A tyrosine on one helix of an OsmC family protein marks the site studied here, with a methionine, an arginine and a lysine close by along the same helix. The binder is a helical miniprotein of 94 residues. All structures and outcomes below come from computation, and none has been measured in a laboratory.

Target sequence: MSKPRTNHVAATGPAYAHRITMGRHTLIADEPIALGGGDSGPAPFDLYLAALSSCTAITLQMYAERKGWDLGNFEADLTLTYTDDGRPSIHRTFYTSATLDDEQKQRLLDIAAKTPVTRVLEAGAIITSEHGVK

Starting binder sequence: HTEEERRQHFLDLAEELIEFIRKIEPENPKEEEVAKEGRDVIRAYNDYKARPTDVNFLFVEQDISGFLKKAEKHNENGKFGFAPEYRRRFKEYE

Backbone model:
Amino acid sequence: MSKPRTNHVAATGPAYAHRITMGRHTLIADEPIALGGGDSGPAPFDLYLAALSSCTAITLQMYAERKGWDLGNFEADLTLTYTDDGRPSIHRTFYTSATLDDEQKQRLLDIAAKTPVTRVLEAGAIITSEHGVK
Amino acid sequence: HTEEERRQHFLDLAEELIEFIRKIEPENPKEEEVAKEGRDVIRAYNDYKARPTDVNFLFVEQDISGFLKKAEKHNENGKFGFAPEYRRRFKEYE
């Protein structure tokens, strides 16, 4: 069973700026000015896409290294849109500076469809909440 | 019925397949490609056994799928007659 992953979020201000601590790493989240934020860091859904994009790229890089496949520079663009009935849709476009054959390309697409974060996002999660005491 | 039981059944089948893989004696470049995919399967299986993560399990699944496809494709000399049956059996665990 995997170890739990935790983070801590606290407001720093101004506006909606918040510091998120993840082990020894930190980042700042905020909202754009148009939504009343300070634009001092990515918005929540930008972080949502960052989780998927990093999982995608890291997993594909790991697989390619194990196979001895040289991808050159791997890049990906992710776009979140919504269908007419309001469901979120994420499209991923992959780029490699190295030339890949069709088998390699298809293998990378198959792996991307099954990465852990991809599977969790498609399945959803059970989310519970409570008030704590310090 | 659990994901853990499903994975164990998949891994039991993978061990069975690996016994066929160990016996491959390639005689031409296409058969050597199949043998290389087979060595990748064994490596992925061993990596998962050493560190059983979701990513390492995914790599076992993908390497088995790729190996069986290539073995079926390059079976001109009959060395990989096991491949269609195992491809069908592994599909039950996807």

Each mutant carries a single mutation in the binder and is compared with the baseline, the best design so far.

## Mutant 1: E37R

Problem: How does E37R, in binder helix 2, compare with the baseline?

Solution: It is predicted to underperform and is dropped. Binder E37 forms salt bridges with target K67 and R107, while lying near the like-charged target E103. Arginine reverses the pattern, pairing with E103 but placing a positive charge beside K67. That repulsion probably contributes to the loss, despite a new hydrogen bond from binder Q62 to target R107.

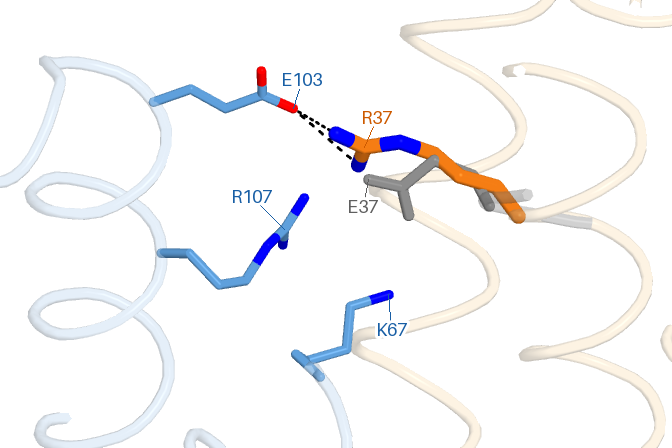
E37R is shown with target K67, E103 and R107, with the old side chain in gray, the new one in orange and target residues in blue. These views use one predicted model apiece and draw its polar contacts as dashes; only those that persist from model to model count as bonds in the text.

## Mutant 2: E37Q

Problem: What is the call on E37Q: keep, cut or indifferent?

Solution: Indifferent; predicted binding is flat, and E37 stays. Glutamine gives up the salt bridges to target K67 and R107 but also removes the negative charge near target E103, and binder Q62 again hydrogen-bonds to R107. These effects may cancel. Arginine's trouble therefore seems to involve more than the loss of the bridges.

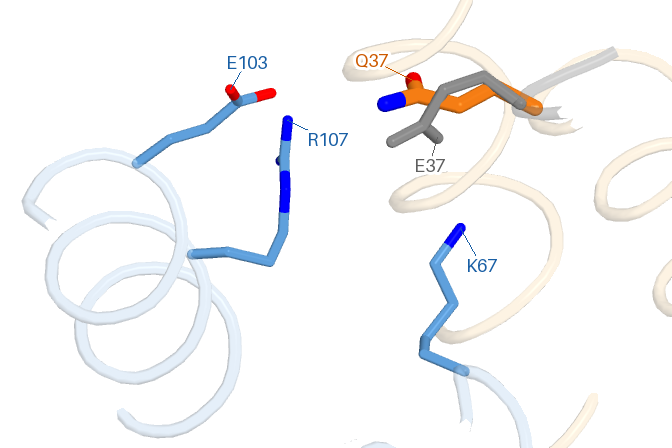
E37Q is shown with target K67, E103 and R107.

## Mutant 3: G66W

Problem: Does G66W, in binder helix 3, make a weaker binder?

Solution: No, the model predicts a stronger one, and it becomes the baseline. Glycine has no side chain and only grazes target R107. Tryptophan lies against target E103, Q106 and R107 and hydrogen-bonds to target D110. Binder L58 and F59 also gain contact with target I111. The broad ring probably helps by covering the carbon-rich stems of these polar side chains while offering its NH to an acid. Replacing glycine may also steady the helix.

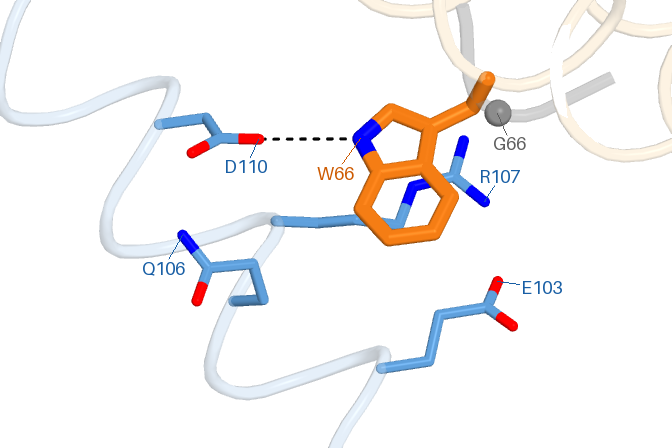
G66W is shown with target E103, Q106, R107 and D110.

## Mutant 4: A44L

Problem: How does A44L, in binder helix 2, affect the design?

Solution: It is expected to outperform the baseline and joins W66 in the new one. Alanine hardly reaches target R66, whereas leucine rests against it. Nearby, binder N56 gains a hydrogen bond to R66, and binder D63 fits closely against target Y63 and K67. Arginine has a nonpolar stem beneath its charged tip, and leucine plausibly supports that stem while leaving the tip free for polar partners.

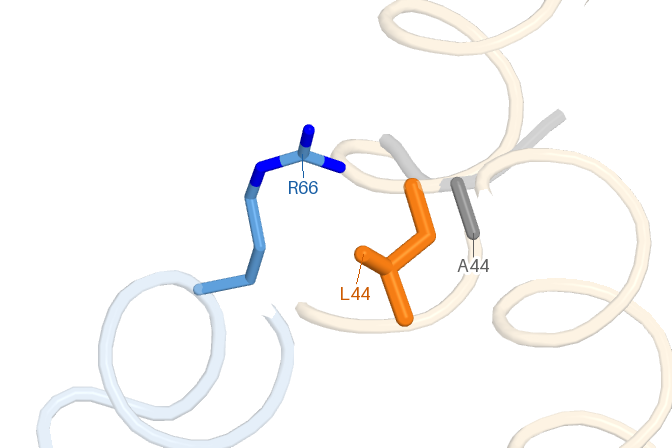
A44L is shown with target R66.

## Mutant 5: N77S

Problem: Should N77S, in a binder loop, be kept or cut, or does it not matter?

Solution: It makes little difference to predicted binding, so N77 remains. Neither asparagine nor serine makes lasting contact with the target. An exchange of small polar residues away from the interface has little to act on.

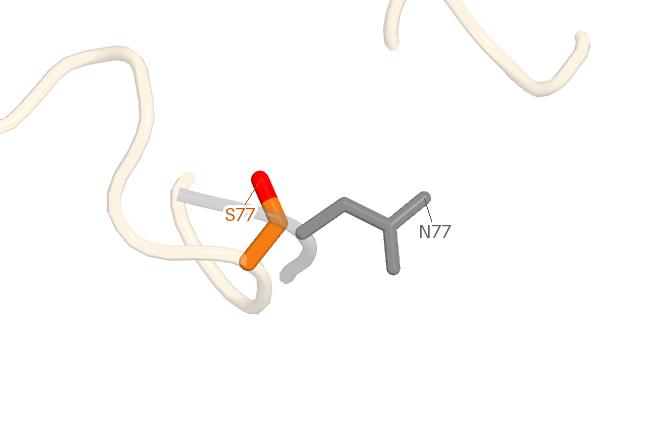
N77S is shown with no target residue near enough to be drawn.

## Mutant 6: Q62I

Problem: Would Q62I, in binder helix 3, weaken binding?

Solution: No, it is modelled as equivalent and is not adopted. Binder Q62 leans on target I111. Isoleucine keeps that contact and also meets target D110. A nonpolar side chain suits I111 but offers little to a charged aspartate, which may be why the added contact brings no clear gain.

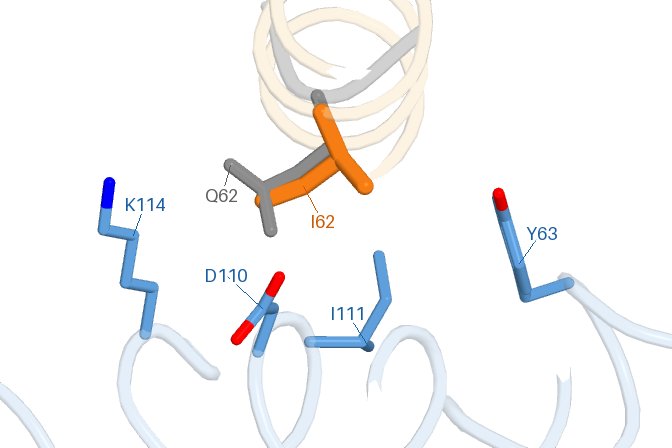
Q62I is shown with target Y63, D110, I111 and K114.

## Mutant 7: F59N

Problem: How does F59N, in binder helix 3, measure up against the baseline?

Solution: It is predicted to fall far short and is discarded. Binder F59 nestles among target T59, M62, Y63, R66 and I111, spanning both helices of the site. Asparagine retains only the contact with Y63. Binder V55 picks up contact with target T59 and M62, apparently without making up the difference. A small polar amide probably leaves this largely nonpolar hollow poorly filled.

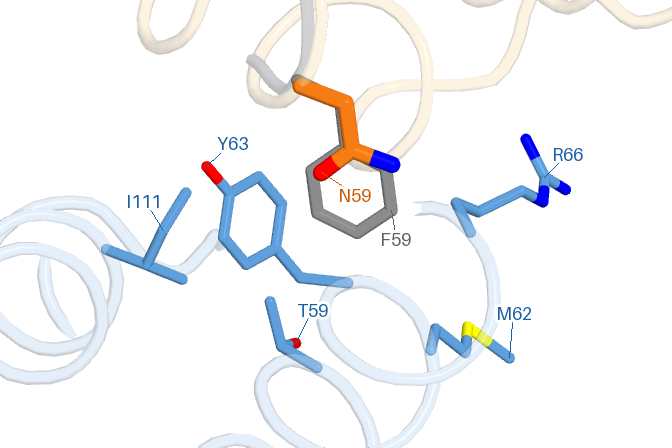
F59N is shown with target T59, M62, Y63, R66 and I111.

## Mutant 8: D54L

Problem: Is D54L, in binder helix 3, one to keep, cut or shrug at?

Solution: A shrug; computed binding holds level, and D54 stays. Aspartate just brushes target P116, while leucine settles against both P116 and target M1. The pairing is chemically reasonable, but M1 is at the end of the chain and may be too mobile to offer much support.

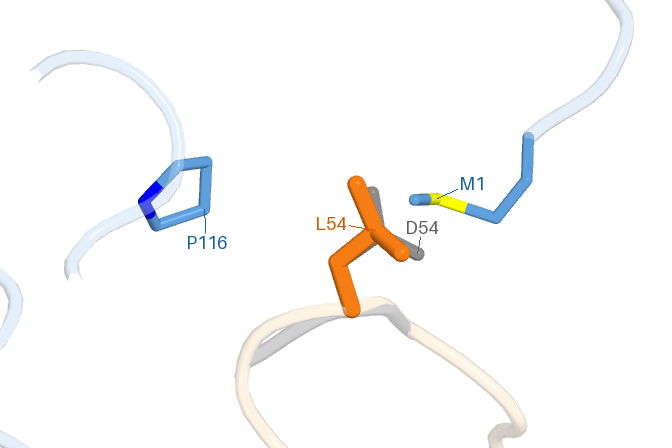
D54L is shown with target M1 and P116.

## Mutant 9: F90Y

Problem: Is the design a weaker binder with F90Y, in binder helix 4?

Solution: It is expected to bind about as well, so the baseline stands. Phenylalanine has no persistent contact with the target, and tyrosine only skims target K114. Elsewhere, binder E61 gains a salt bridge with target R119, while binder R6 comes near that same positive charge. These changes at the rim may offset each other.

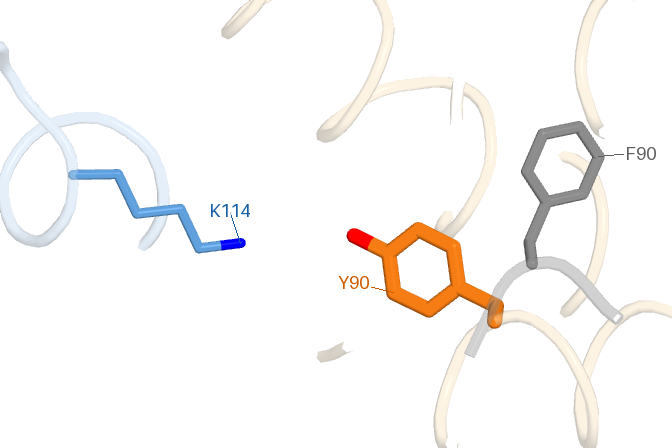
F90Y is shown with target K114.

## Mutant 10: E4Y

Problem: What does E4Y, in binder helix 1, do relative to the baseline?

Solution: It probably matches the baseline in predicted binding and is left out. Neither glutamate nor tyrosine engages the target consistently. An aromatic ring seems to add nothing when it has no surface to lie against.

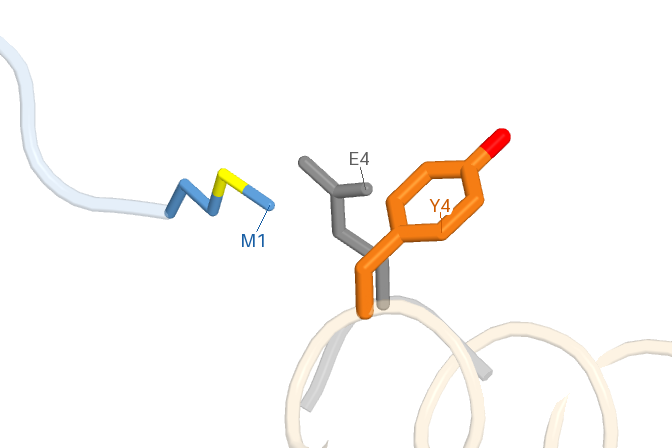
E4Y is shown with target M1.

## Mutant 11: D63E

Problem: What is the verdict on D63E, in binder helix 3?

Solution: Cut; predicted binding worsens. Binder D63 hydrogen-bonds to target Y63, sits snugly against Y63 and K67, and forms salt bridges with target K67 and R107. Glutamate keeps the hydrogen bond and the K67 interactions but loses the R107 bridge and the close fit against Y63. Binder W66 also loses contact with target E103. The charge is unchanged, so the extra methylene probably places the carboxylate less well.

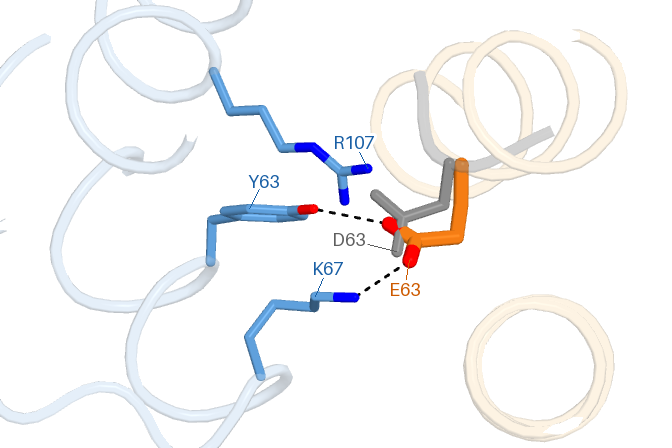
D63E is shown with target Y63, K67 and R107.

## Mutant 12: D63Q

Problem: Does D63Q leave the binder with a weaker hold on the target?

Solution: Yes, far weaker by prediction, and D63 is retained. Glutamine makes only a hydrogen bond to target K67, giving up the salt bridges and the interactions with target Y63. Binder W66 trades its contact with target E103 for a closer fit against D110. Glutamine is about as long as glutamate but neutral, so the two mutants together suggest that both short reach and negative charge matter here.

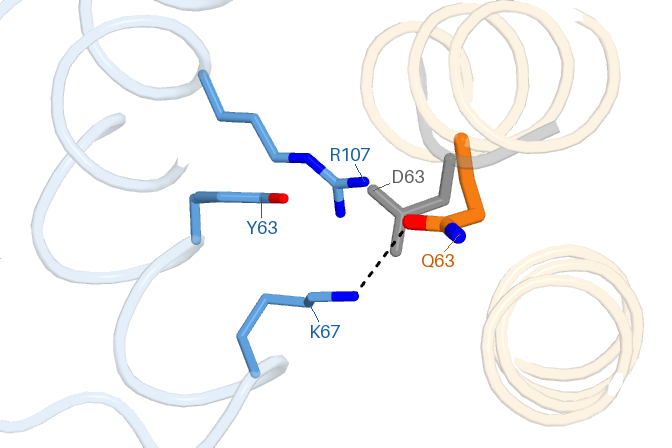
D63Q is shown with target Y63, K67 and R107.

## Mutant 13: E37P

Problem: How does the binder fare with E37P in helix 2?

Solution: It is computed to underperform the baseline and is rejected. The salt bridges to target K67 and R107 disappear, and proline makes no lasting contact in their place. Glutamine lost the same bridges without evident cost, though on an earlier baseline. The likelier cause is therefore proline itself, which lacks a backbone NH and tends to distort a helix.

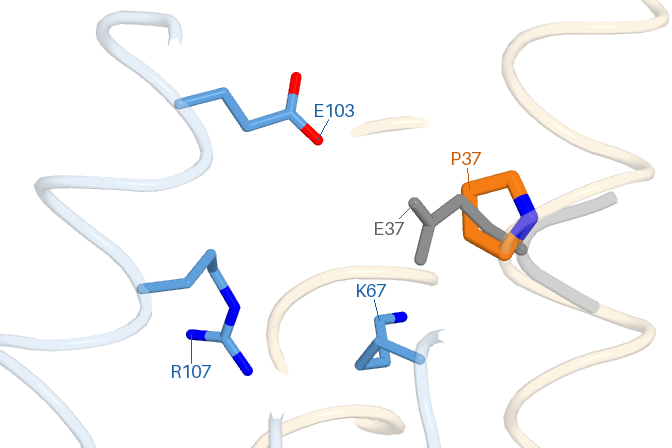
E37P is shown with target K67, E103 and R107.

## Mutant 14: V55E

Problem: Keep, cut or indifferent for V55E, in binder helix 3?

Solution: Indifferent; modelled binding scarcely moves, and V55 stays. Valine rests on target P116, and glutamate touches both P116 and target M62. Its methylene groups may stand in for valine while its charge stays exposed to water, which would make this a forgiving edge position.

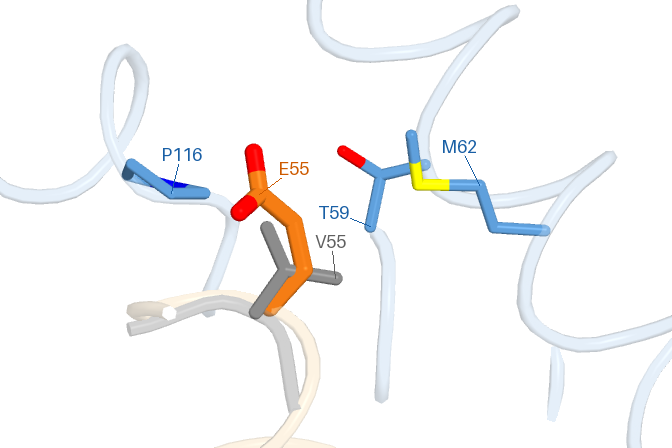
V55E is shown with target T59, M62 and P116.

## Mutant 15: E61D

Problem: Does E61D, in binder helix 3, cost any binding strength?

Solution: The prediction is about the same, and the mutation is not carried forward. Glutamate has only a glancing contact with target R119, and aspartate has an equally light one with target K114. Neither acid is firmly paired, which probably explains why length matters less here than at binder position 63.

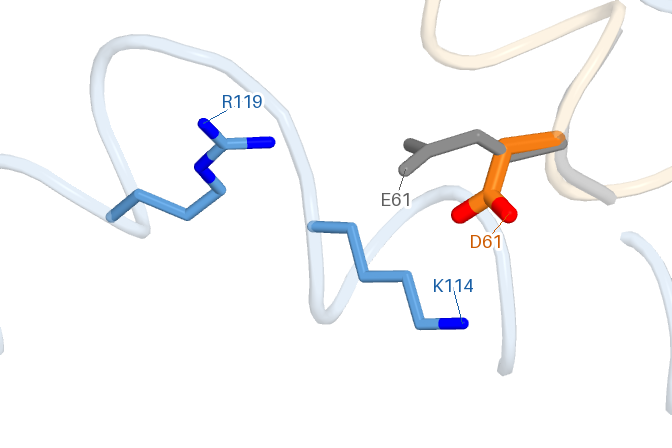
E61D is shown with target K114 and R119.

## Mutant 16: E4D

Problem: Where does E4D, in binder helix 1, stand against the baseline?

Solution: It is predicted to match it, so E4 remains. Glutamate stays clear of the target, and aspartate merely grazes target M1. The charge is preserved and the interface is essentially undisturbed.

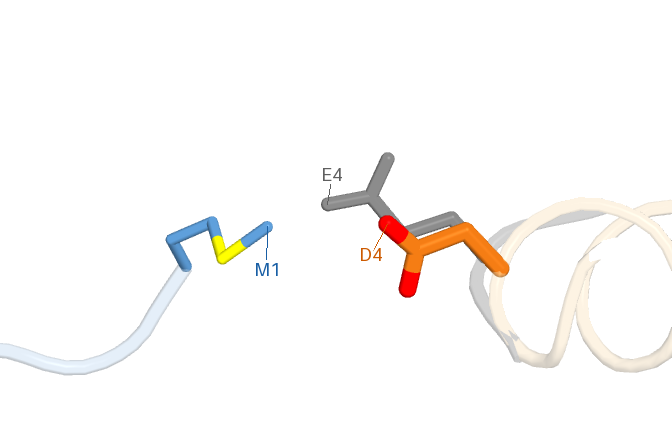
E4D is shown with target M1.

## Mutant 17: L44S

Problem: What is the call on L44S, in binder helix 2?

Solution: Cut; predicted binding worsens sharply. Leucine lies against target R66, but serine makes no sustained contact. Binder D63 also loses its close fit against target Y63 and K67, the fit that appeared with A44L. Binder D47 moves against R66 and binder E61 pairs with target R119, without rescuing the result. Alanine, leucine and serine together suggest that this position needs nonpolar bulk, and serine's lower helix propensity may add to the cost.

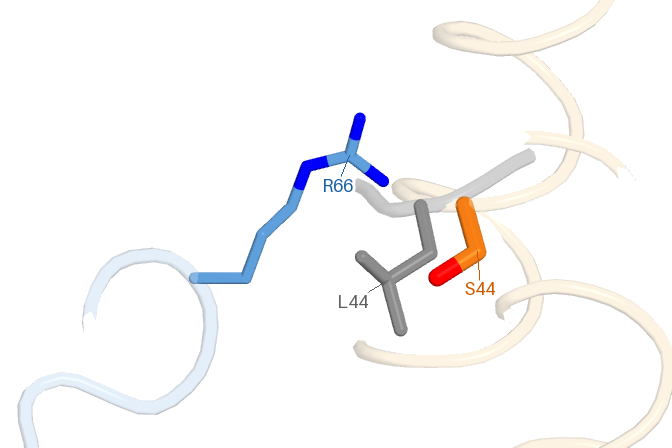
L44S is shown with target R66.

## Mutant 18: E4I

Problem: Does E4I, in binder helix 1, produce a weaker binder?

Solution: No, just an equivalent one in the model, and the baseline is unchanged. Like glutamate, isoleucine forms no stable contact with the target. Aromatic, acidic and branched replacements all fare alike, as expected for a position outside the interface.

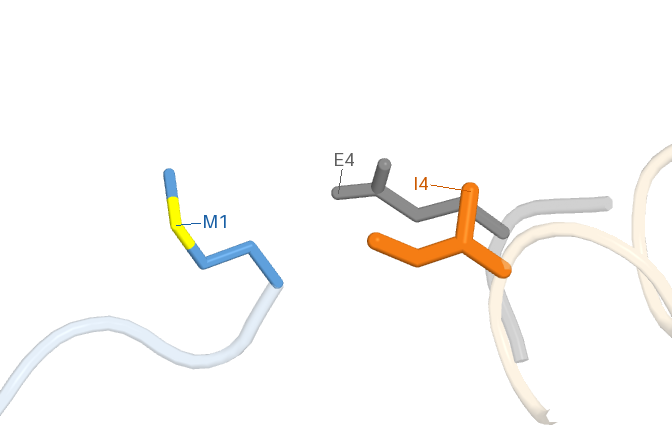
E4I is shown with target M1.

## What the target wants

The best design carries G66W and A44L. It is predicted to bind far better than the starting design, and its interface is modelled with confidence.

Final binder sequence: HTEEERRQHFLDLAEELIEFIRKIEPENPKEEEVAKEGRDVIRLYNDYKARPTDVNFLFVEQDISWFLKKAEKHNENGKFGFAPEYRRRFKEYE

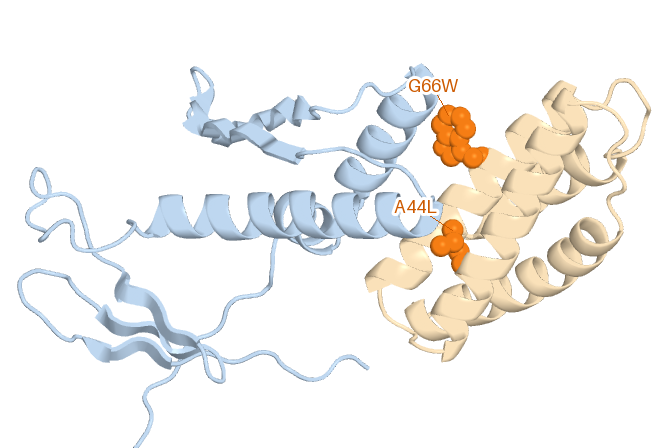
The final complex is shown with the target in pale blue, the binder in pale orange and the side chains that differ from the start as orange spheres.

The predictions favor an interface built on binder helices 2 and 3. Binder position 59 calls for a large nonpolar side chain, here phenylalanine, among target T59, M62, Y63, R66 and I111. Binder position 63 calls for aspartate, whose short, charged side chain engages target Y63, K67 and R107 together. Tryptophan at binder position 66 covers target E103, Q106 and R107 and hydrogen-bonds to D110, while leucine at binder position 44 supports target R66. Binder D40, D47 and K70 add salt bridges to target K67, R66 and E103 respectively, though their worth is untested.

The predictions disfavor small polar residues at binder positions 44 and 59, a longer or neutral replacement for binder D63, and arginine or proline at binder position 37, where glutamine is tolerated. The mutations tried at binder positions 4, 54, 55, 61, 62, 77 and 90 change little. In these models, the gains come from extending short side chains that already lie beside the core of the site.